Q: How can a small helical protein grip a site that mixes greasy side chains and proline rings with charged groups and exposed backbone? The target is an SseB family protein from Microbacteriaceae, and the binder has 94 residues.

Target: MTDQPADSAQPATREPSADTLAELHRLNDVCRAEPGNIDAQIALWQAVARLKMWVCINRGTAEAPRPYMISGERGPILCIFSNGEQATETAHSSGLVPATEPVPLFAVPLPEALDWAMSFGEYGVVGVTIDYPRIGAWSPLPNLAQLK

Starting binder: MKEIAKALPLLYKQAERLGENEEARKEAKKILKYIVKLLREVVKNGEFGNLTEEEKKEFNDKLDELEEAVDKEEGVFKAYMDLFRVWYRLYKKQ

Predicted complex (target, then binder):
């Protein structure tokens, strides 16, 4: 379908630089060391919002992509990924796709991804998590509004 | 719109504190009620944007539901998400 984002068997991303990925991990480390540090949590999610694309594991079809979600205590949590390699690793390690098979992925460009993610609130989605489970930081869905 | 977007993370944080310990619970309850009061003022003062009277009522109804949930200390996250859904729908129309 020509409605973006498009599904792809290959990662359809502009790959983040090594520096960008290192910064995400550094910010995640600060958040883990200081669980009550709201400023660090905001900084992490600002860095997530500076990515060029959010990658998702496609649980739908090429024509009607559906992002992979995990069950949270209060409702579904949308899984987004910084890059296709992380999304593929999660899909294989979680048993969503046999390790011998390519993982269907799609990507949503920033800043549009923020509104796209928030729109899932109508379907009961309560949060979003980045690079689950390697990073696994999560944000309540409404908190994405502060990143616009 | 900016005031409400800033309030959403604070509402979530205080809702979490309701379940931490007795001191945090009491403090969070007071802060939550104060935030609800501020958000009513945002709507009253027209700082949300160009809302019809019907849209203002819809948002204020969700603020009432949130305040009631806070008073009962029950269903606060649901009321928070309900408020967010109305906010997002109205925000998209702007």
């Amino acid at each position: 379908m020509t409605d973006q984002p498009a599904d792809s068997a290959q990662p359809a991303t502009r790959e983040p630089s090594a520096d960008t990925l290192a910064e995400l991990h550094r910010l995640n480390d600060v958040c883990r060391a200081e669980p009550g540090n709201i400023d660090a949590q905001i900084a992490l999610w600002q860095a997530v919002a500076r990515l060029k694309m959010w990658v998702c594991i496609n649980r739908g079809t090429a024509e009607a992509p559906r992002p992979y979600m995990i069950s949270g205590e209060r409702g579904p949590i949308l899984c987004i990924f910084s890059n296709g390699e992380q999304a593929t690793e999660t899909a294989h390690s979680s048993g969503l796709v046999p390790a011998t098979e390519p993982v269907p992925l799609f990507a949503v460009p920033l800043p549009e991804a923020l509104d796209w993610a928030m729109s899932f609130g109508e379907y009961g989605v309560v949060g979003v998590t980045i690079d689950y489970p390697r990073i696994g930081a999560w944000s309540p869905l409404p908190n994405l509004a502060q990143l616009k | 719109m900016k005031e409400i977007a800033k309030a959403l993370p604070l509402l979530y944080k205080q809702a979490e504190r309701l379940g931490e310990n007795e001191e945090a619970r009491k403090e969070a309850k007071k802060i939550l009620k104060y935030i609800v009061k501020l958000l009513r003022e945002v709507v009253k003062n027209g700082e949300f944007g160009n809302l019809t009277e019907e849209e203002k009522k819809e948002f204020n109804d969700k603020l009432d539901e949130l305040e009631e949930a806070v008073d009962k200390e029950e269903g606060v996250f649901k009321a928070y998400m309900d408020l967010f859904r109305v906010w997002y729908r109205l925000y998209k129309k702007q």

A: It has to cover the nonpolar surface without leaving buried polar atoms unpartnered. The starting design, our first template, uses helices 1 and 4. Every structure here is computed, and each effect comes from comparing predicted interfaces, with nothing measured.

Q: What do F77W, M81K and W87F, all in helix 4, do together?

A: Predicted affinity falls sharply, and the binder has no dependable placement. In the template, Phe77 rests on the target's Arg74, Met81 on its Val126 and Pro142, and Trp87 on its Ala145. All of these nonpolar contacts change at once, so no single mutation can be blamed.

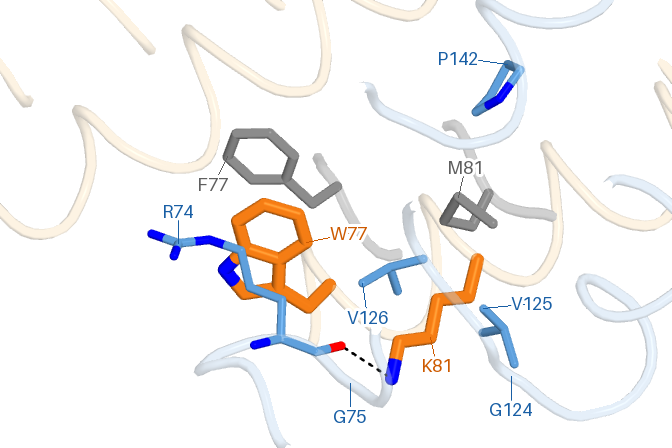
M81K and F77W near target Arg74, Val126 and Pro142, with old side chains gray, new ones orange and target residues blue. Throughout, dashed lines are the polar contacts of just the one model drawn; the text follows the consensus of the predictions, so the two can differ.

Q: And M81K with K72N and F84Y?

A: Again there is a large fall in predicted affinity, with no settled pose. The binder's Lys72, in helix 3, has no lasting target contact, but its Phe84 sits against the target's Met118, Leu141 and Pro142. Adding polar groups at both 81 and 84 may disturb this greasy region.

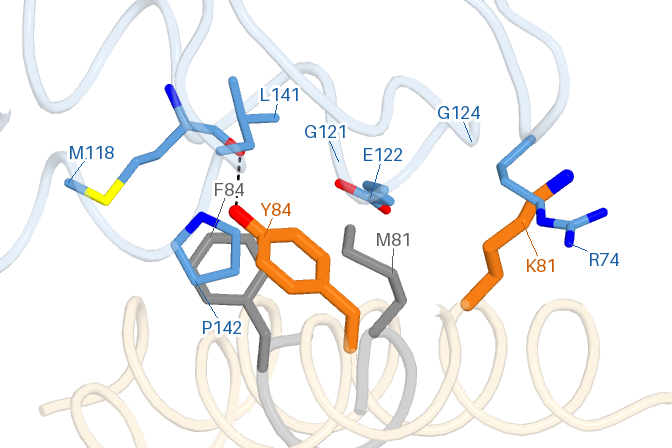
F84Y and M81K beside target Met118, Leu141 and Pro142.

Q: What about A5S and P9N in helix 1, with Y91N in helix 4?

A: Predicted affinity drops steeply. In the template, Ala5 touches target Ala145, Pro9 meets target Asn143 and Gln146, and Tyr91 hydrogen-bonds to target Lys148. Small polar replacements plausibly offer too little packing surface, though the variant's position is too uncertain to tell.

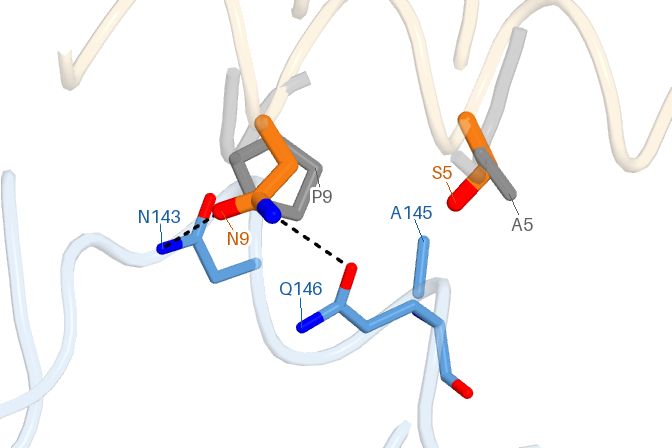
P9N and A5S near target Asn143, Ala145 and Gln146.

Q: How do L8I, Y12E and R85N fare?

A: They bring a large fall in predicted affinity and an unresolved pose. Binder Leu8 lies on target Pro142, Tyr12 covers target Trp138 and Pro140, and Arg85 hydrogen-bonds to the backbone of target Gly121. Glutamate seems a poor substitute for a ring lying against rings, but its share is not isolated.

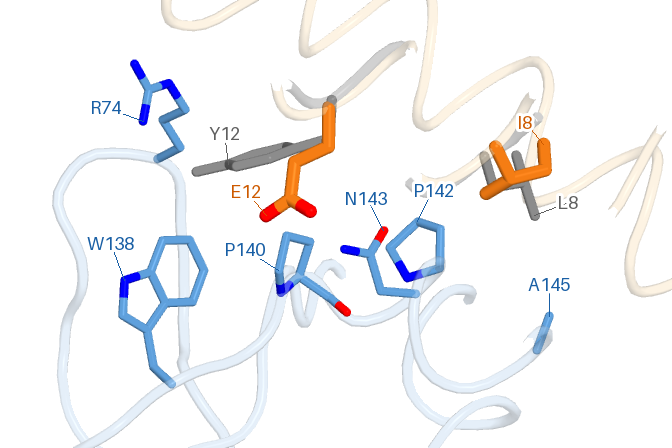
Y12E and L8I, overlaid on the template's pose, near target Trp138, Pro140 and Pro142.

Q: What does A5L do alone?

A: Predicted affinity falls. Leucine keeps the contact with target Ala145, but binder Tyr80 loses its hydrogen bond to target Asn143, and Tyr91 its bond to target Lys148. The extra bulk may nudge the binder out of position.

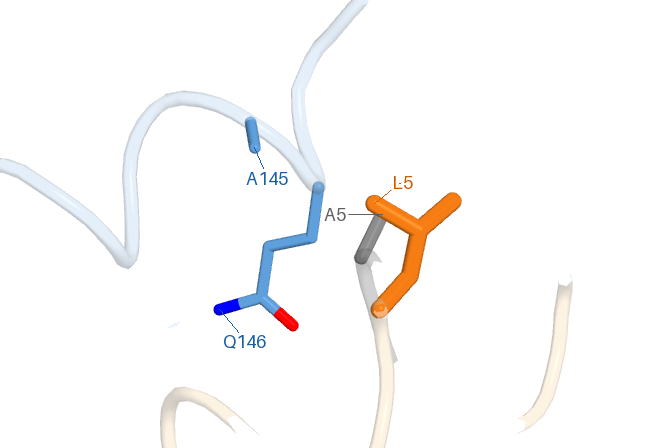
A5L beside target Ala145 and Gln146.

Q: What happens with P9V, K13W and M81K?

A: Predicted affinity rises sharply, and this becomes the template. In helix 1, Val9 meets target Pro142 and Asn143, and removing proline may steady the helix. Lys13 only grazed target Ile38, whereas Trp13 lays its broad ring against target Trp138 and Pro140. Lys81 trades methionine's nonpolar contacts for a hydrogen bond to the backbone of target Arg74.

Elsewhere, binder Tyr12 gains target Arg74 and Val126, and Phe84 gains target Gly121, while Ala5 leaves Ala145 and Tyr80 loses its hold on Pro142 and Asn143. The credit belongs to the set, though M81K evidently can work in suitable company.

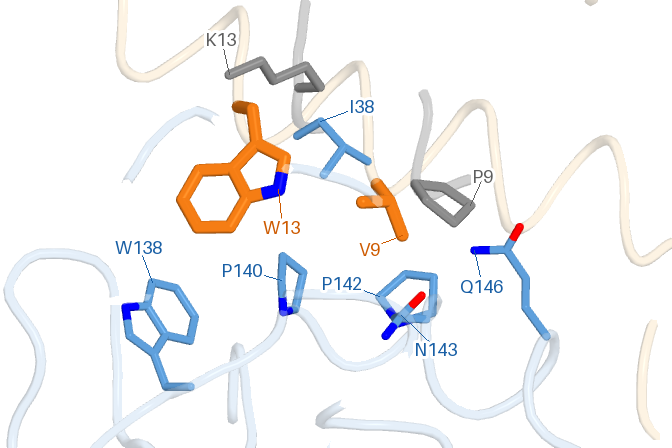
P9V and K13W near target Trp138, Pro140, Pro142 and Asn143.

Q: On that template, what follows from A5M, K81Q and F84W?

A: A steep fall in predicted affinity, with no reliable pose. Binder Ala5 and Phe84 both touch target Pro142, so enlarging them may crowd it. Glutamine at 81 may also be too short to reach the backbone of target Arg74.

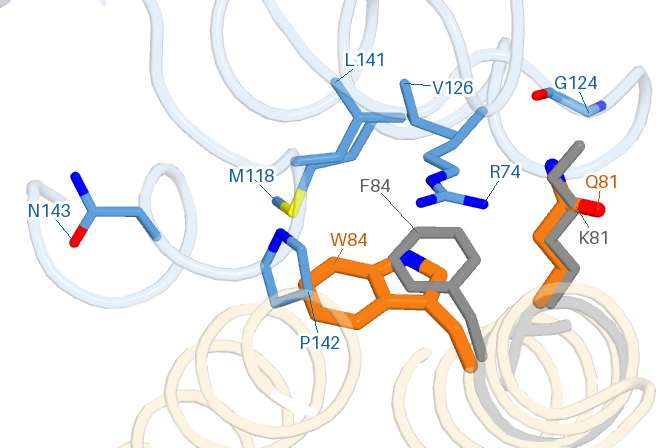
F84W and K81Q, overlaid on the template's pose, near target Arg74, Leu141 and Pro142.

Q: And F77W by itself?

A: Predicted affinity is essentially unchanged, so the template keeps Phe77. Either ring rests against target Arg74, and the larger one finds no new partner.

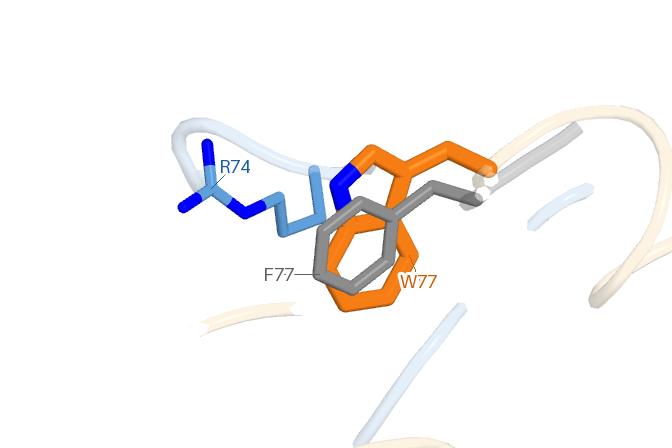
F77W beside target Arg74.

Q: What about K2E and K6M in helix 1, with Y80Q in helix 4?

A: Predicted affinity falls a long way, and the pose becomes uncertain. Binder Lys6 lies against target Gln146, but Lys2 only brushes the region around target Lys148, and Tyr80 only skims target Pro140 and Pro142. Such light contacts do not explain so large a loss.

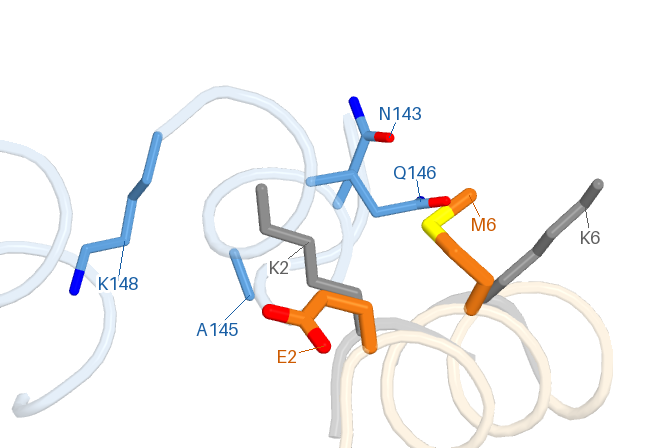
K6M and K2E, overlaid on the template's pose, near target Gln146 and Lys148.

Q: What does F84Y do alone?

A: Predicted affinity rises, and the mutation joins the template. The ring keeps its contacts with target Gly121, Leu141 and Pro142, and the residue now hydrogen-bonds to the backbone of target Met118. The added hydroxyl probably finds a partner without sacrificing packing, although binder Trp87 loses contact with Met118. The earlier set containing F84Y had a different background, so it was no verdict on tyrosine itself.

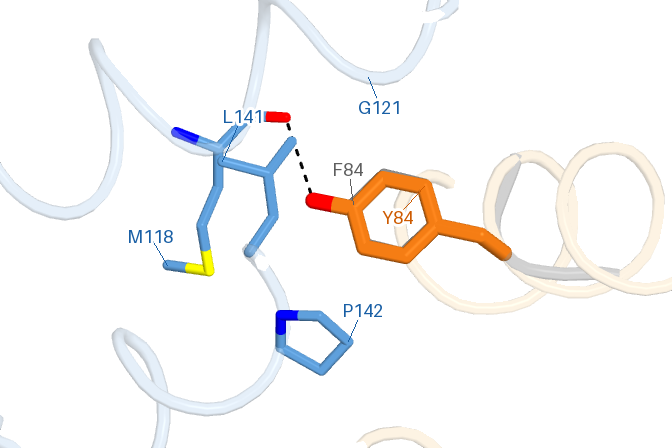
F84Y among target Met118, Gly121, Leu141 and Pro142.

Q: How do K2R, K6E and Y88W compare?

A: They lower predicted affinity. Binder Lys2 hydrogen-bonds to the backbone of target Lys148 in this template, and arginine loses that bond, while Glu6 still touches target Gln146. In helix 4, Trp88 stays on target Met118 and Ser119 but exchanges tyrosine's bond to the Asp115 backbone for one to Glu122. Binder Trp87 regains Met118, and Arg85 stops resting on Glu122. The wider contact at 88 does not make the set better.

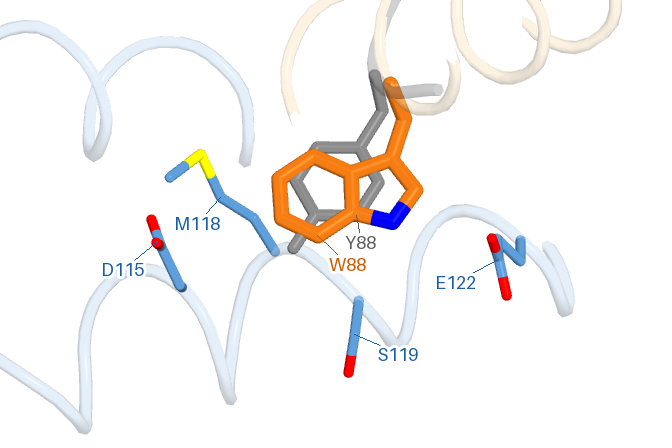
Y88W near target Asp115, Met118, Ser119 and Glu122.

Q: And K2R without the others?

A: Predicted affinity holds about level, and Lys2 stays. Arginine again loses the bond to target Lys148, so that bond seems dispensable. The previous fall more likely involves K6E, Y88W or the combination.

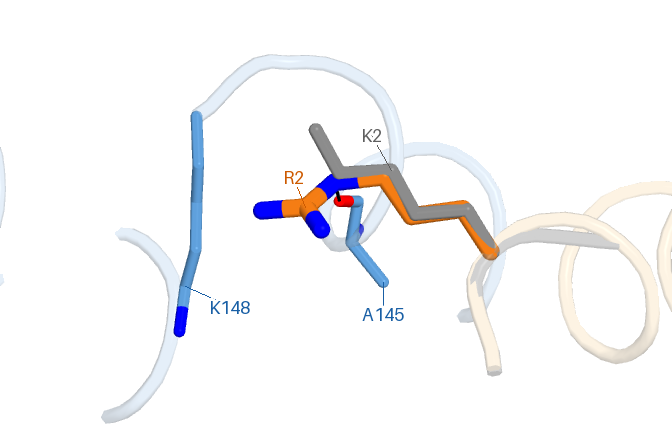
K2R near target Ala145 and Lys148.

Q: What does F77Y do?

A: Predicted affinity falls sharply. Tyrosine rests on target Arg74 just as phenylalanine does, so the contacts leave this unexplained. Since tryptophan is tolerated, size alone is an unlikely cause; the hydroxyl may lack a partner.

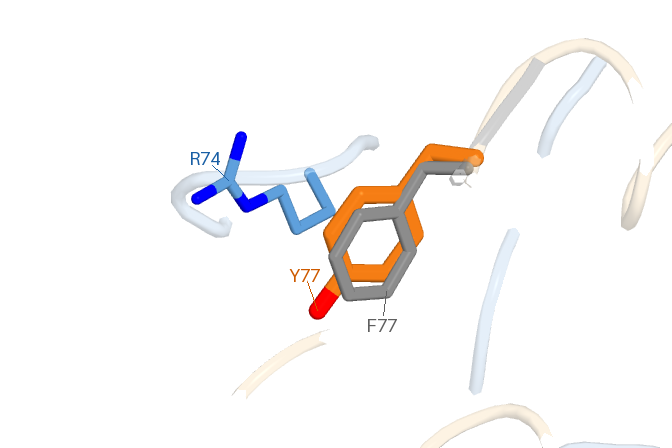
F77Y beside target Arg74.

Q: What about F59Y, Y88F and Y91A?

A: The result is a fall in predicted affinity. Binder position 59, in helix 3, makes no lasting target contact either way. Phe88 retains target Met118 and Ser119 but cannot bond to the Asp115 backbone. Ala91 gives up tyrosine's contacts with target Met118 and Ala145 and its hydrogen bond to Lys148. Losses at either position could account for the fall.

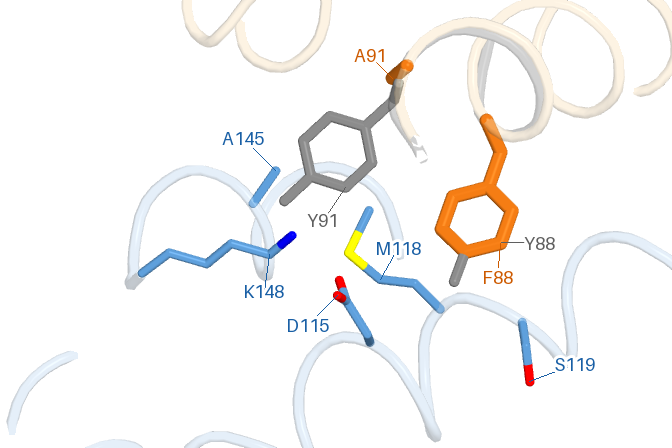
Y88F and Y91A near target Asp115, Met118, Ala145 and Lys148.

Q: How do A5R, F77W and Y84R fare?

A: Predicted affinity plunges, and no trustworthy pose emerges. F77W was neutral alone on an earlier template, so suspicion falls on the arginines. They put long, charged side chains where binder Ala5 and Tyr84 meet the nonpolar ring of target Pro142.

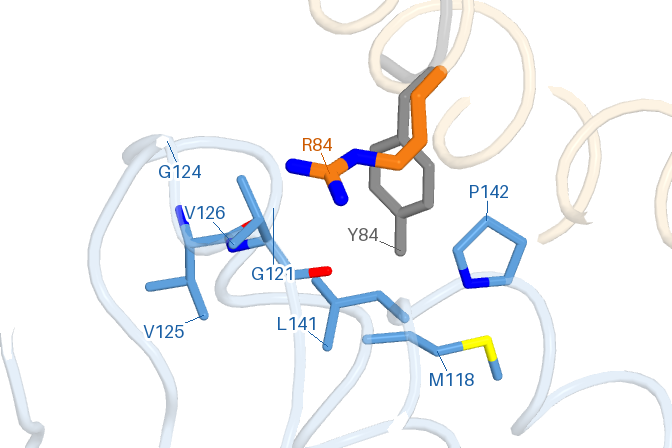
Y84R, overlaid on the template's pose, near target Met118, Leu141 and Pro142.

Q: And V9Y, E16M and Y84F?

A: Predicted affinity falls heavily, leaving the binder's placement in doubt. Y84F removes the hydroxyl associated with the bond to target Met118, but an earlier template docked with phenylalanine there. Tyrosine may be too bulky where binder Val9 meets target Pro142 and Asn143. Binder Glu16, in helix 1, only grazes target Arg74 and Trp138, so its role is unclear.

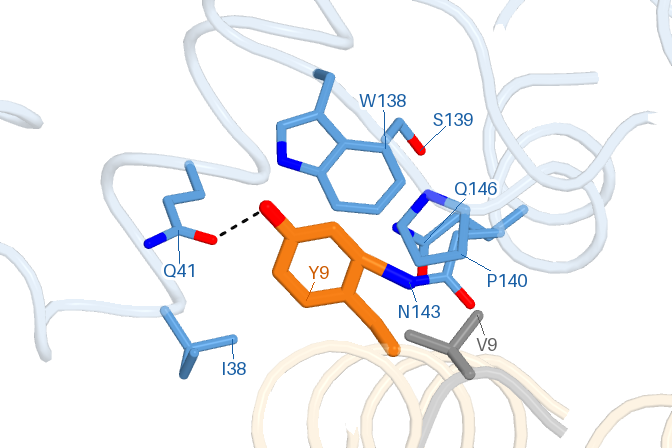
V9Y near target Trp138, Pro140 and Asn143.

Q: Which design comes out best overall?

A: The one carrying P9V, K13W, M81K and F84Y. Its predicted affinity is far above the starting design's, and its interface is modelled with confidence.

Final binder: MKEIAKALVLLYWQAERLGENEEARKEAKKILKYIVKLLREVVKNGEFGNLTEEEKKEFNDKLDELEEAVDKEEGVFKAYKDLYRVWYRLYKKQ

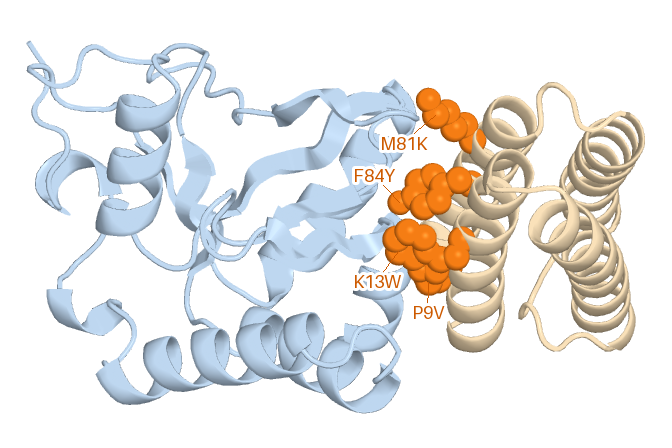
The final complex, with the target pale blue, the binder pale orange and side chains that differ from the start as orange spheres.

Q: What does this target want from a binder?

A: The predictions favor compact nonpolar residues at binder positions 5, 8 and 9 around target Pro142, and aromatic rings at 12 and 13 over target Trp138 and Pro140. In helix 4, they favor phenylalanine or tryptophan at 77 against target Arg74, with lysine at 81 reaching that residue's backbone. Tyrosine at 84 has the clearest support, covering nonpolar surface while bonding to the backbone of target Met118. The best design also keeps Arg85 against target Glu122, Trp87 against Ala145, and tyrosines at 88 and 91 bonding to Asp115 and Lys148.

The predictions argue against leucine at 5 and tyrosine at 77. Less certainly, because these mutations come in groups, they discourage bulk at 9, tryptophan or arginine at 84, and replacing the tyrosines at 12, 88 and 91.